Client: My target is phosphinothricin N-acetyltransferase: MSATYPAAALLLRPSAAADLPALTALYGWHAQHGSGTFELEGPSLEEMARRRDDVLAKGLPWLVAERHGDLLGYAYAAPFRPRLAYRFALEDSIYLAPHAHRQGVGRALLAELISRCEAWGARQMFAVIGDSTNAASIGLHRALGFADVGTMHAAGWKFDRWLDVVIMQRRLGDGDATPPSDCPPAGGRS

My starting design is a 66-residue minibinder: SEEEEVRRLAREFYEAMRRILAVSNDPNIQILAKAGEDALASGDAELIKRMLRRAINFLRAFEEAQ

In silico complex, binder last:
């Protein structure tokens, strides 16, 4: 008798400290080789750890996607702007490993991030997408219910060319249909 | 055996390192190199297997993307 077991399903989970070397290397690769971030060099391991701690201290999610222990991507949310009136508006960040494309990883990460940010009490989510030729990120966000807001032309300089920033937005939870709670989940005070 | 798997992963890790260092100086390579070597130094077979498989996959992907 013979049985073939399917490959392990995609696992979405909160990041752990042991993920930090992979997260840092992956983001650093995007900083050096992609236009999805306007950083020109990736952060150190220590700086990435600090960035993750800042997100977690707000009670906001930093998620990883993995299969068979292979880290395929990550996503997190942070406040869209620091002023207090923005406290119910988040910005998503999502980065995929080069070997993770076209496997539904981005969709799974963004869908789970949206769900957790709704539970956190956010009412709007923004995507700030570099560059306007980033069809994969724009398409992913559109598929998850983001609408076009606009394009900031020539906002960045990288790879010896001017890069645009595409802004997209979707409602979370009740959106603007009801007043927000003054008591968001633990770690959501800002 | 578990010891054989760890030795196999270590060989694959250093081969992946050798290949990418022939074509790239990206700083992110050194981050993965240190993570793999720290895992090996830990002596924890489960940590070694997880960290080396992950590092190998990234190093190969970065090499392909060069």

What does the site look like?

Consultant: The target offers a largely nonpolar helical surface, including P21, A22, A25, L26, W29 and P98, beside a strand-and-loop edge carrying acidic E66 and D70. The binder faces it mainly with helices 2 and 3. Every structure and outcome we discuss is computed, not measured.

Client: The first candidate carries the binder mutations D26T, I31Q, R50Y and A65W. Should it be avoided?

Consultant: Yes, predicted binding drops sharply, and the starting design remains the baseline. Originally, D26 hydrogen-bonds to target H33, I31 touches target P21 and T24, and A65 meets target W29; R50 has no stable partner. The candidate has no reliable placement, so the cause is unresolved.

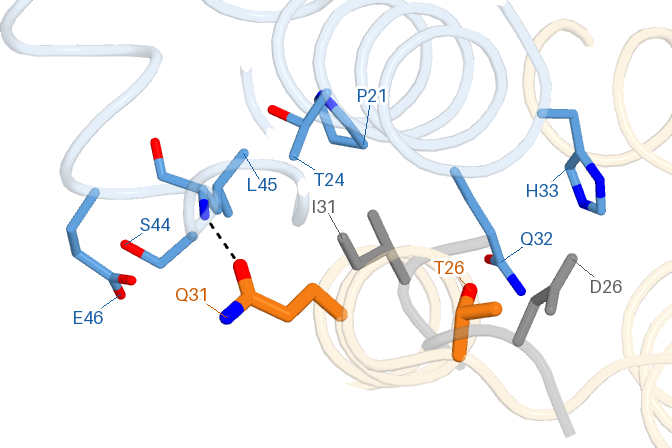
I31Q and D26T near target P21, T24, Q32 and H33, with old side chains gray, new ones orange and target residues blue. Dashes in these pictures mark polar contacts in a single prediction; the text follows the consensus of the predictions, so the two can differ.

Client: How would you characterise the impact of F58L on the bound state?

Consultant: The modelled bound state is greatly stabilised, making this the baseline. On helix 3, phenylalanine contacts target A22, L26, L71, A97 and H99. Leucine keeps only A22, while binder F62 gains target L26. The smaller side chain may let the helix settle better.

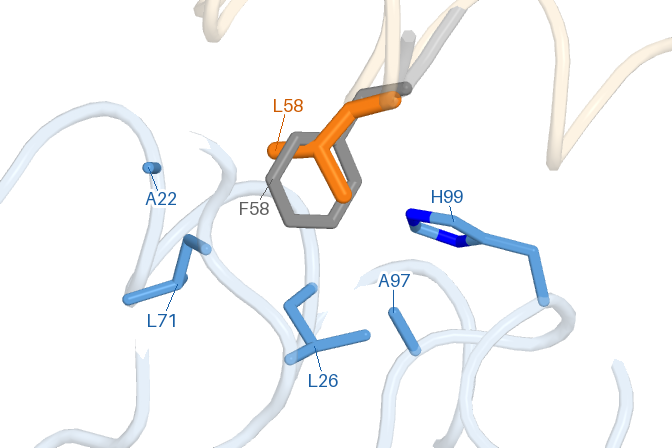
F58L among target A22, L26, L71, A97 and H99.

Client: Which direction does binding move with A35M?

Consultant: Downward in the prediction, so alanine stays. Either residue at this helix 2 position rests against target P21; methionine may add bulk without benefit.

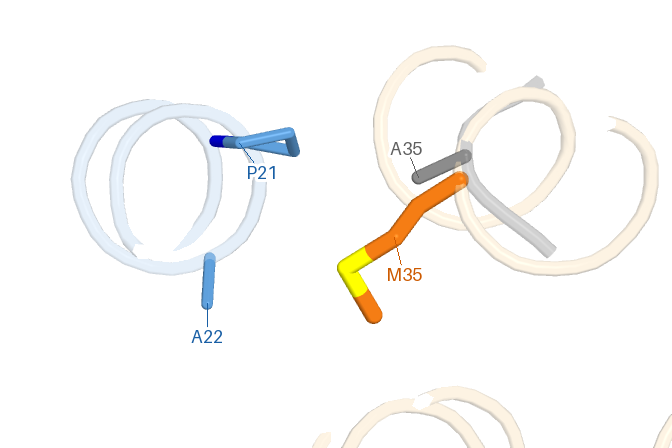
A35M beside target P21 and A22.

Client: Should F62L be avoided?

Consultant: Yes, expected binding falls steeply. F62 on helix 3 lies against target A25, L26, W29 and P98, and with leucine no convincing complex emerges. The broad aromatic ring probably fits this surface better, and it stays.

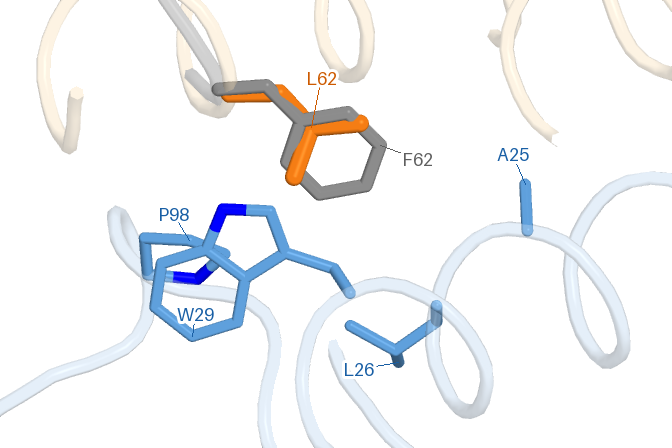
F62L with target A25, L26, W29 and P98.

Client: How do D26S, N28D, E64R and A65E together affect the bound state?

Consultant: It is predicted to be strongly destabilised, so the baseline holds. N28 normally hydrogen-bonds to target A25's backbone, and A65 touches target W29 and P98. Carboxylates may suit neither spot, but the candidate's placement is too uncertain to tell.

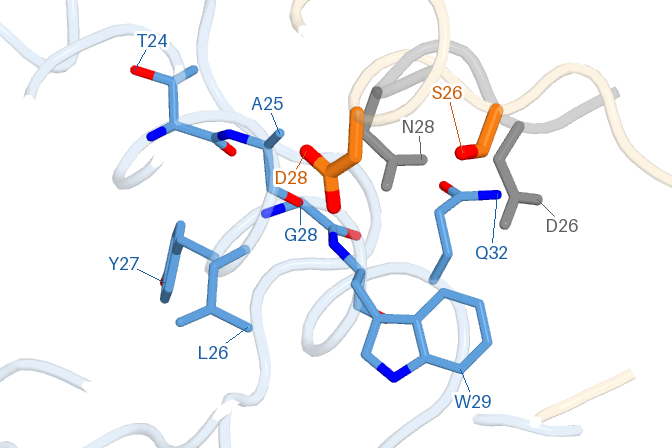
N28D and D26S overlaid on the baseline pose, near target A25, G28 and Q32.

Client: Which way does binding go with N28T and R54T?

Consultant: Upward in the model, and both enter the baseline. On helix 3, R54 forms salt bridges with target D19 and E66 but sits near positive target R13. T54 instead hydrogen-bonds to the backbone of target G69 and L71. The binder shifts, and its R50 takes over the E66 bridge, also near R13. T28 still touches target A25 but loses the hydrogen bond, as does D26 with target H33. Threonine may suit the target's edge better, though neither mutation is isolated.

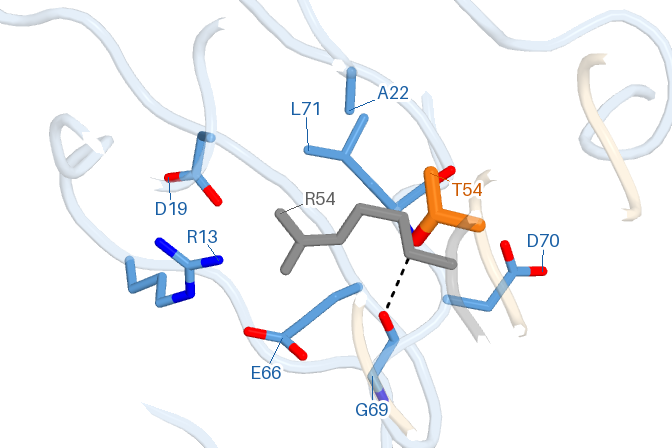
R54T with target R13, D19, E66, G69 and L71.

Client: Should A35M be avoided on this baseline?

Consultant: Yes, computed binding drops, and alanine stays. Methionine reaches target A22 as well as P21, and binder I31 regains target T24, so the contacts don't explain the loss.

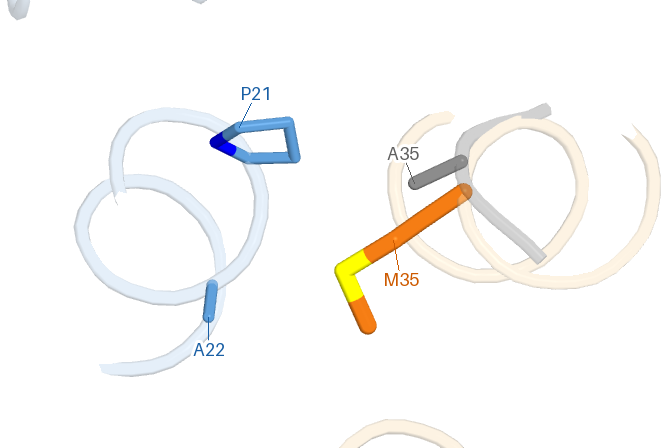
A35M against target P21 and A22.

Client: What do N25S, D26S, K34R and N57S do to the bound state?

Consultant: They destabilise it in the prediction, so none is kept. In the binder's loop, D26's hydrogen bond to target Q32 fades to a glancing touch, a possible cause. S57 preserves asparagine's contacts with target D70 and H99, while binder positions 25 and 34 have no lasting partners.

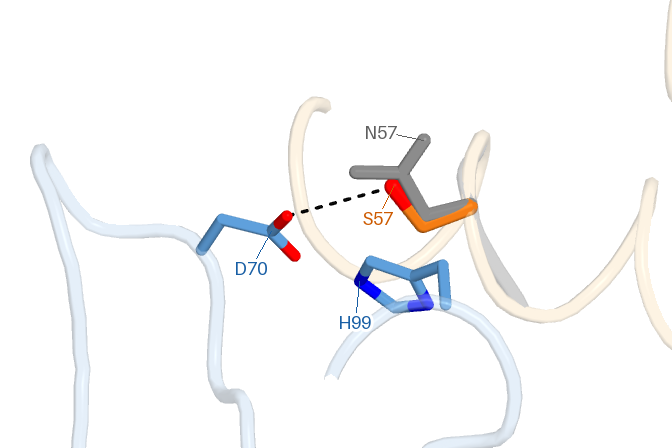
N57S beside target D70 and H99.

Client: Where does binding move with M17L, T28N, A35M and M51S?

Consultant: Upward, by prediction, and this becomes the baseline. The restored N28 touches target A25, M35 covers target P21 and A22, and binder L58 gains A22, although D26 loses its bond to target Q32. Binder position 17 stays off the interface, and 51 loses a faint contact with target A18. Since A35M alone fares worse, its companions probably offset or accommodate it.

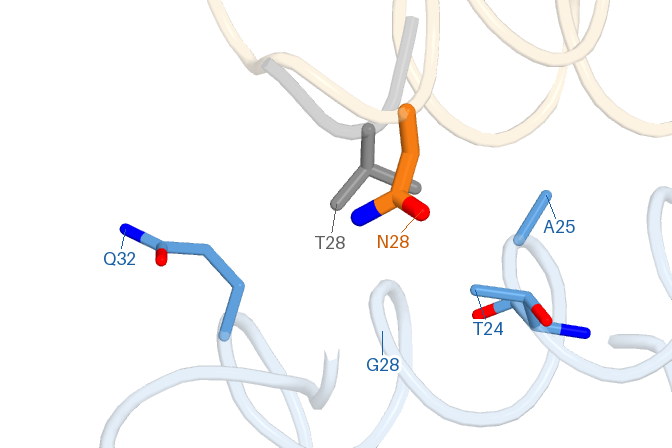
T28N near target T24, A25, G28 and Q32.

Client: Should I avoid R53H with F62I?

Consultant: Yes, modelled binding drops heavily, and neither is kept. On helix 3, H53 still touches target D70 but loses arginine's hydrogen bond to target H68's backbone. I62 only grazes target W29, where phenylalanine makes steady contact. Either loss could matter.

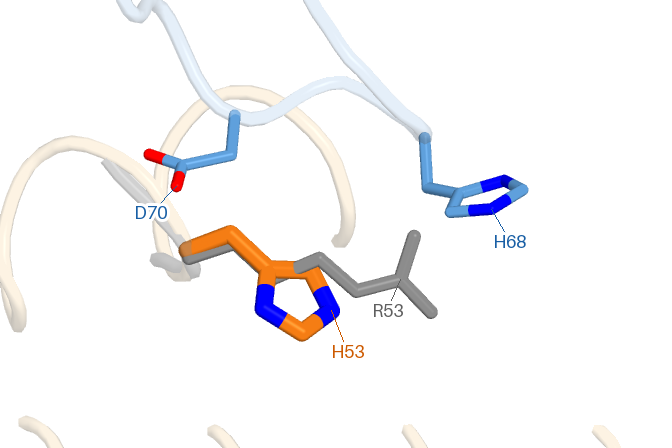
R53H with target H68 and D70.

Client: How would you characterise the impact of M35L?

Consultant: The predicted bound state is essentially unaltered, so M35 stays. Leucine keeps target P21 and gives up A22, suggesting that the extra reach matters little.

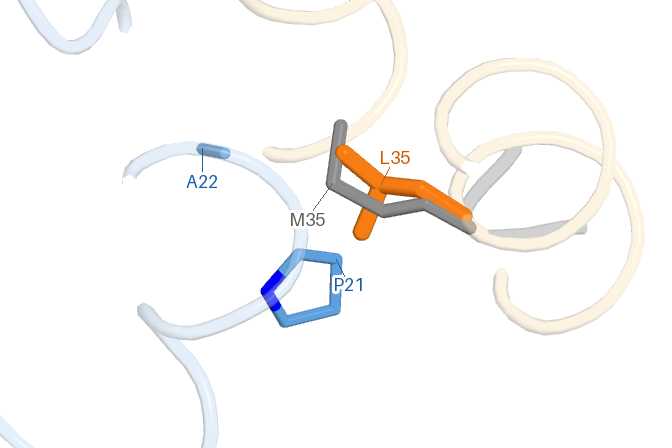
M35L beside target P21 and A22.

Client: Which direction does binding take with N28D, E37Q, N57S and L58W?

Consultant: Sharply downward in the model, with no dependable pose, so the baseline stands. Tryptophan may overfill the space L58 occupies against target A22 and L26, and D28 would put charge beside target A25. Their effects can't be separated from the other mutations.

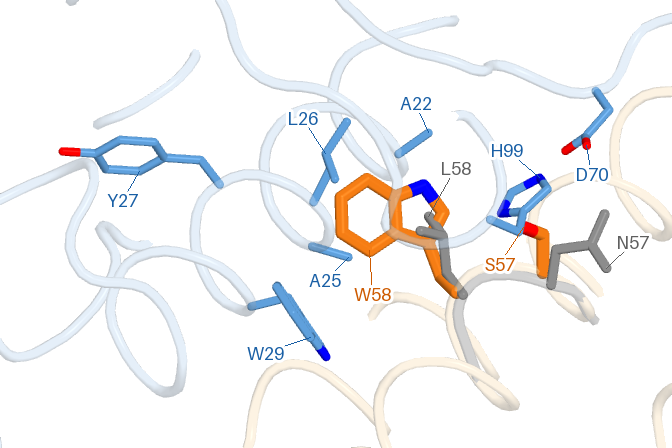
L58W and N57S overlaid on the baseline pose, near target A22, L26, D70 and H99.

Client: Should R8E with E12R be avoided?

Consultant: Not necessarily; the pair is predicted to be neutral, and the baseline is unchanged. Neither helix 1 position engages the target steadily, and net charge is preserved. Binder F62 picks up target A25 without evident benefit.

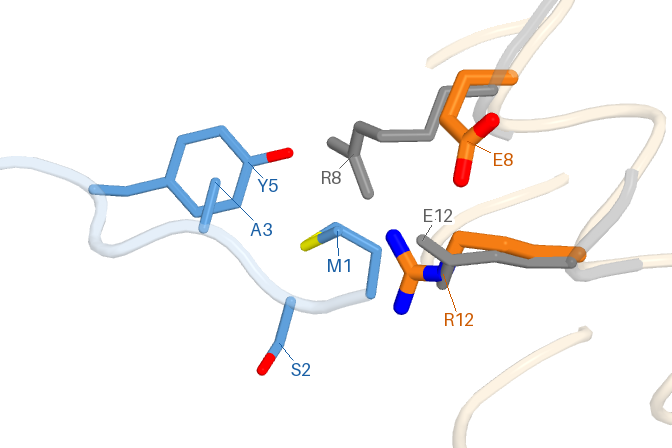
E12R and R8E with target M1, S2, A3 and Y5.

Client: What happens to the bound state with R8E, I48T, L58W and A65E?

Consultant: It is severely destabilised in the prediction, and nothing carries forward. Binder positions 8 and 48 lack stable target contacts in the baseline, so suspicion falls on bulk at 58 and on charge at 65, where alanine meets target W29 and H33. Without a trustworthy pose, that remains inference.

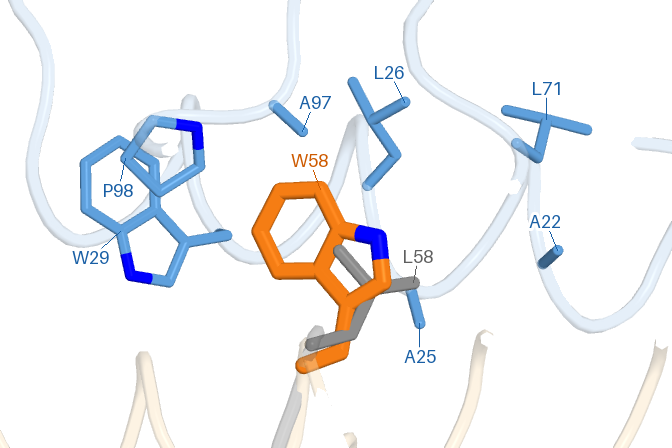
L58W among target A22, L26, W29, L71 and P98.

Client: Which way does binding move with E12L and T54K?

Consultant: Far downward, as computed, so the baseline holds. Binder position 12 lies off the interface, whereas T54 bonds to the backbone of target G69 and L71. The candidate finds no clear placement; lysine, like arginine, may be too long or too positive near target R13.

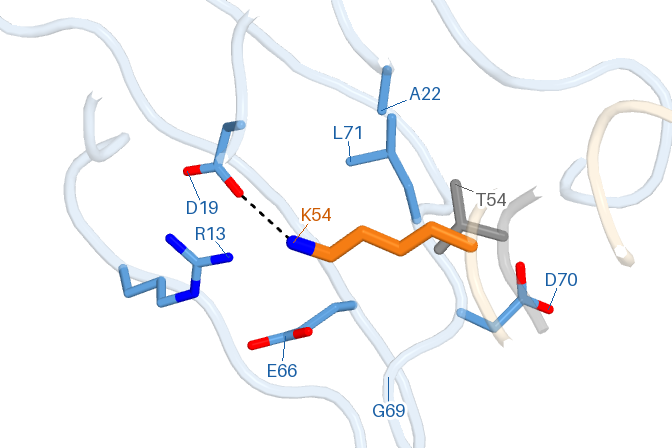
T54K with target R13, E66, G69 and L71.

Client: Should T54K with F62I be avoided?

Consultant: Yes, expected binding falls drastically, and neither is adopted. The pair removes both the hydroxyl beside the target's backbone and the ring against target W29, plausibly explaining why no settled pose appears.

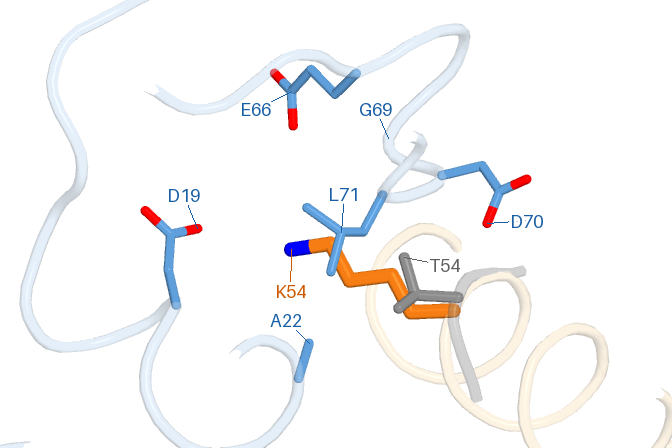
T54K near target D19, E66, G69 and L71.

Client: Which design is best overall?

Consultant: The one carrying M17L, A35M, M51S, R54T and F58L, predicted to bind far better than the start, with a confidently modelled interface: SEEEEVRRLAREFYEALRRILAVSNDPNIQILAKMGEDALASGDAELIKRSLRTAINLLRAFEEAQ

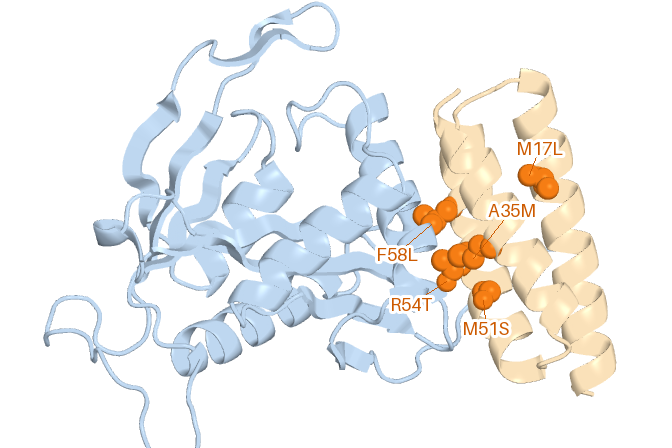
The whole final complex, target pale blue and binder pale orange, with side chains that differ from the start as orange spheres.

Client: So what does this target want from a binder?

Consultant: The predictions favor an interface carried by helix 3. The clearest preferences, each from a single mutation, are leucine over phenylalanine at 58, against target A22 and L26, and phenylalanine over leucine at 62, against target W29. The binder's small A61 and A65 also meet that tryptophan.

Along the polar edge, they favor a short hydrogen-bonding residue like T54, accompanied by R50 pairing with target E66, R53 bonding to target H68's backbone and N57 to target D70. On helix 2, N28, I31, L32 and M35 cover target P21, A22 and A25. Leucine serves about as well at 35, and methionine introduced alone is unfavorable.

The predictions argue against large aromatics at binder position 58 and losing the ring at 62. Long positive side chains at 54 and acidic ones at 28 or 65 also look unfavorable, though that evidence comes only from combined mutations.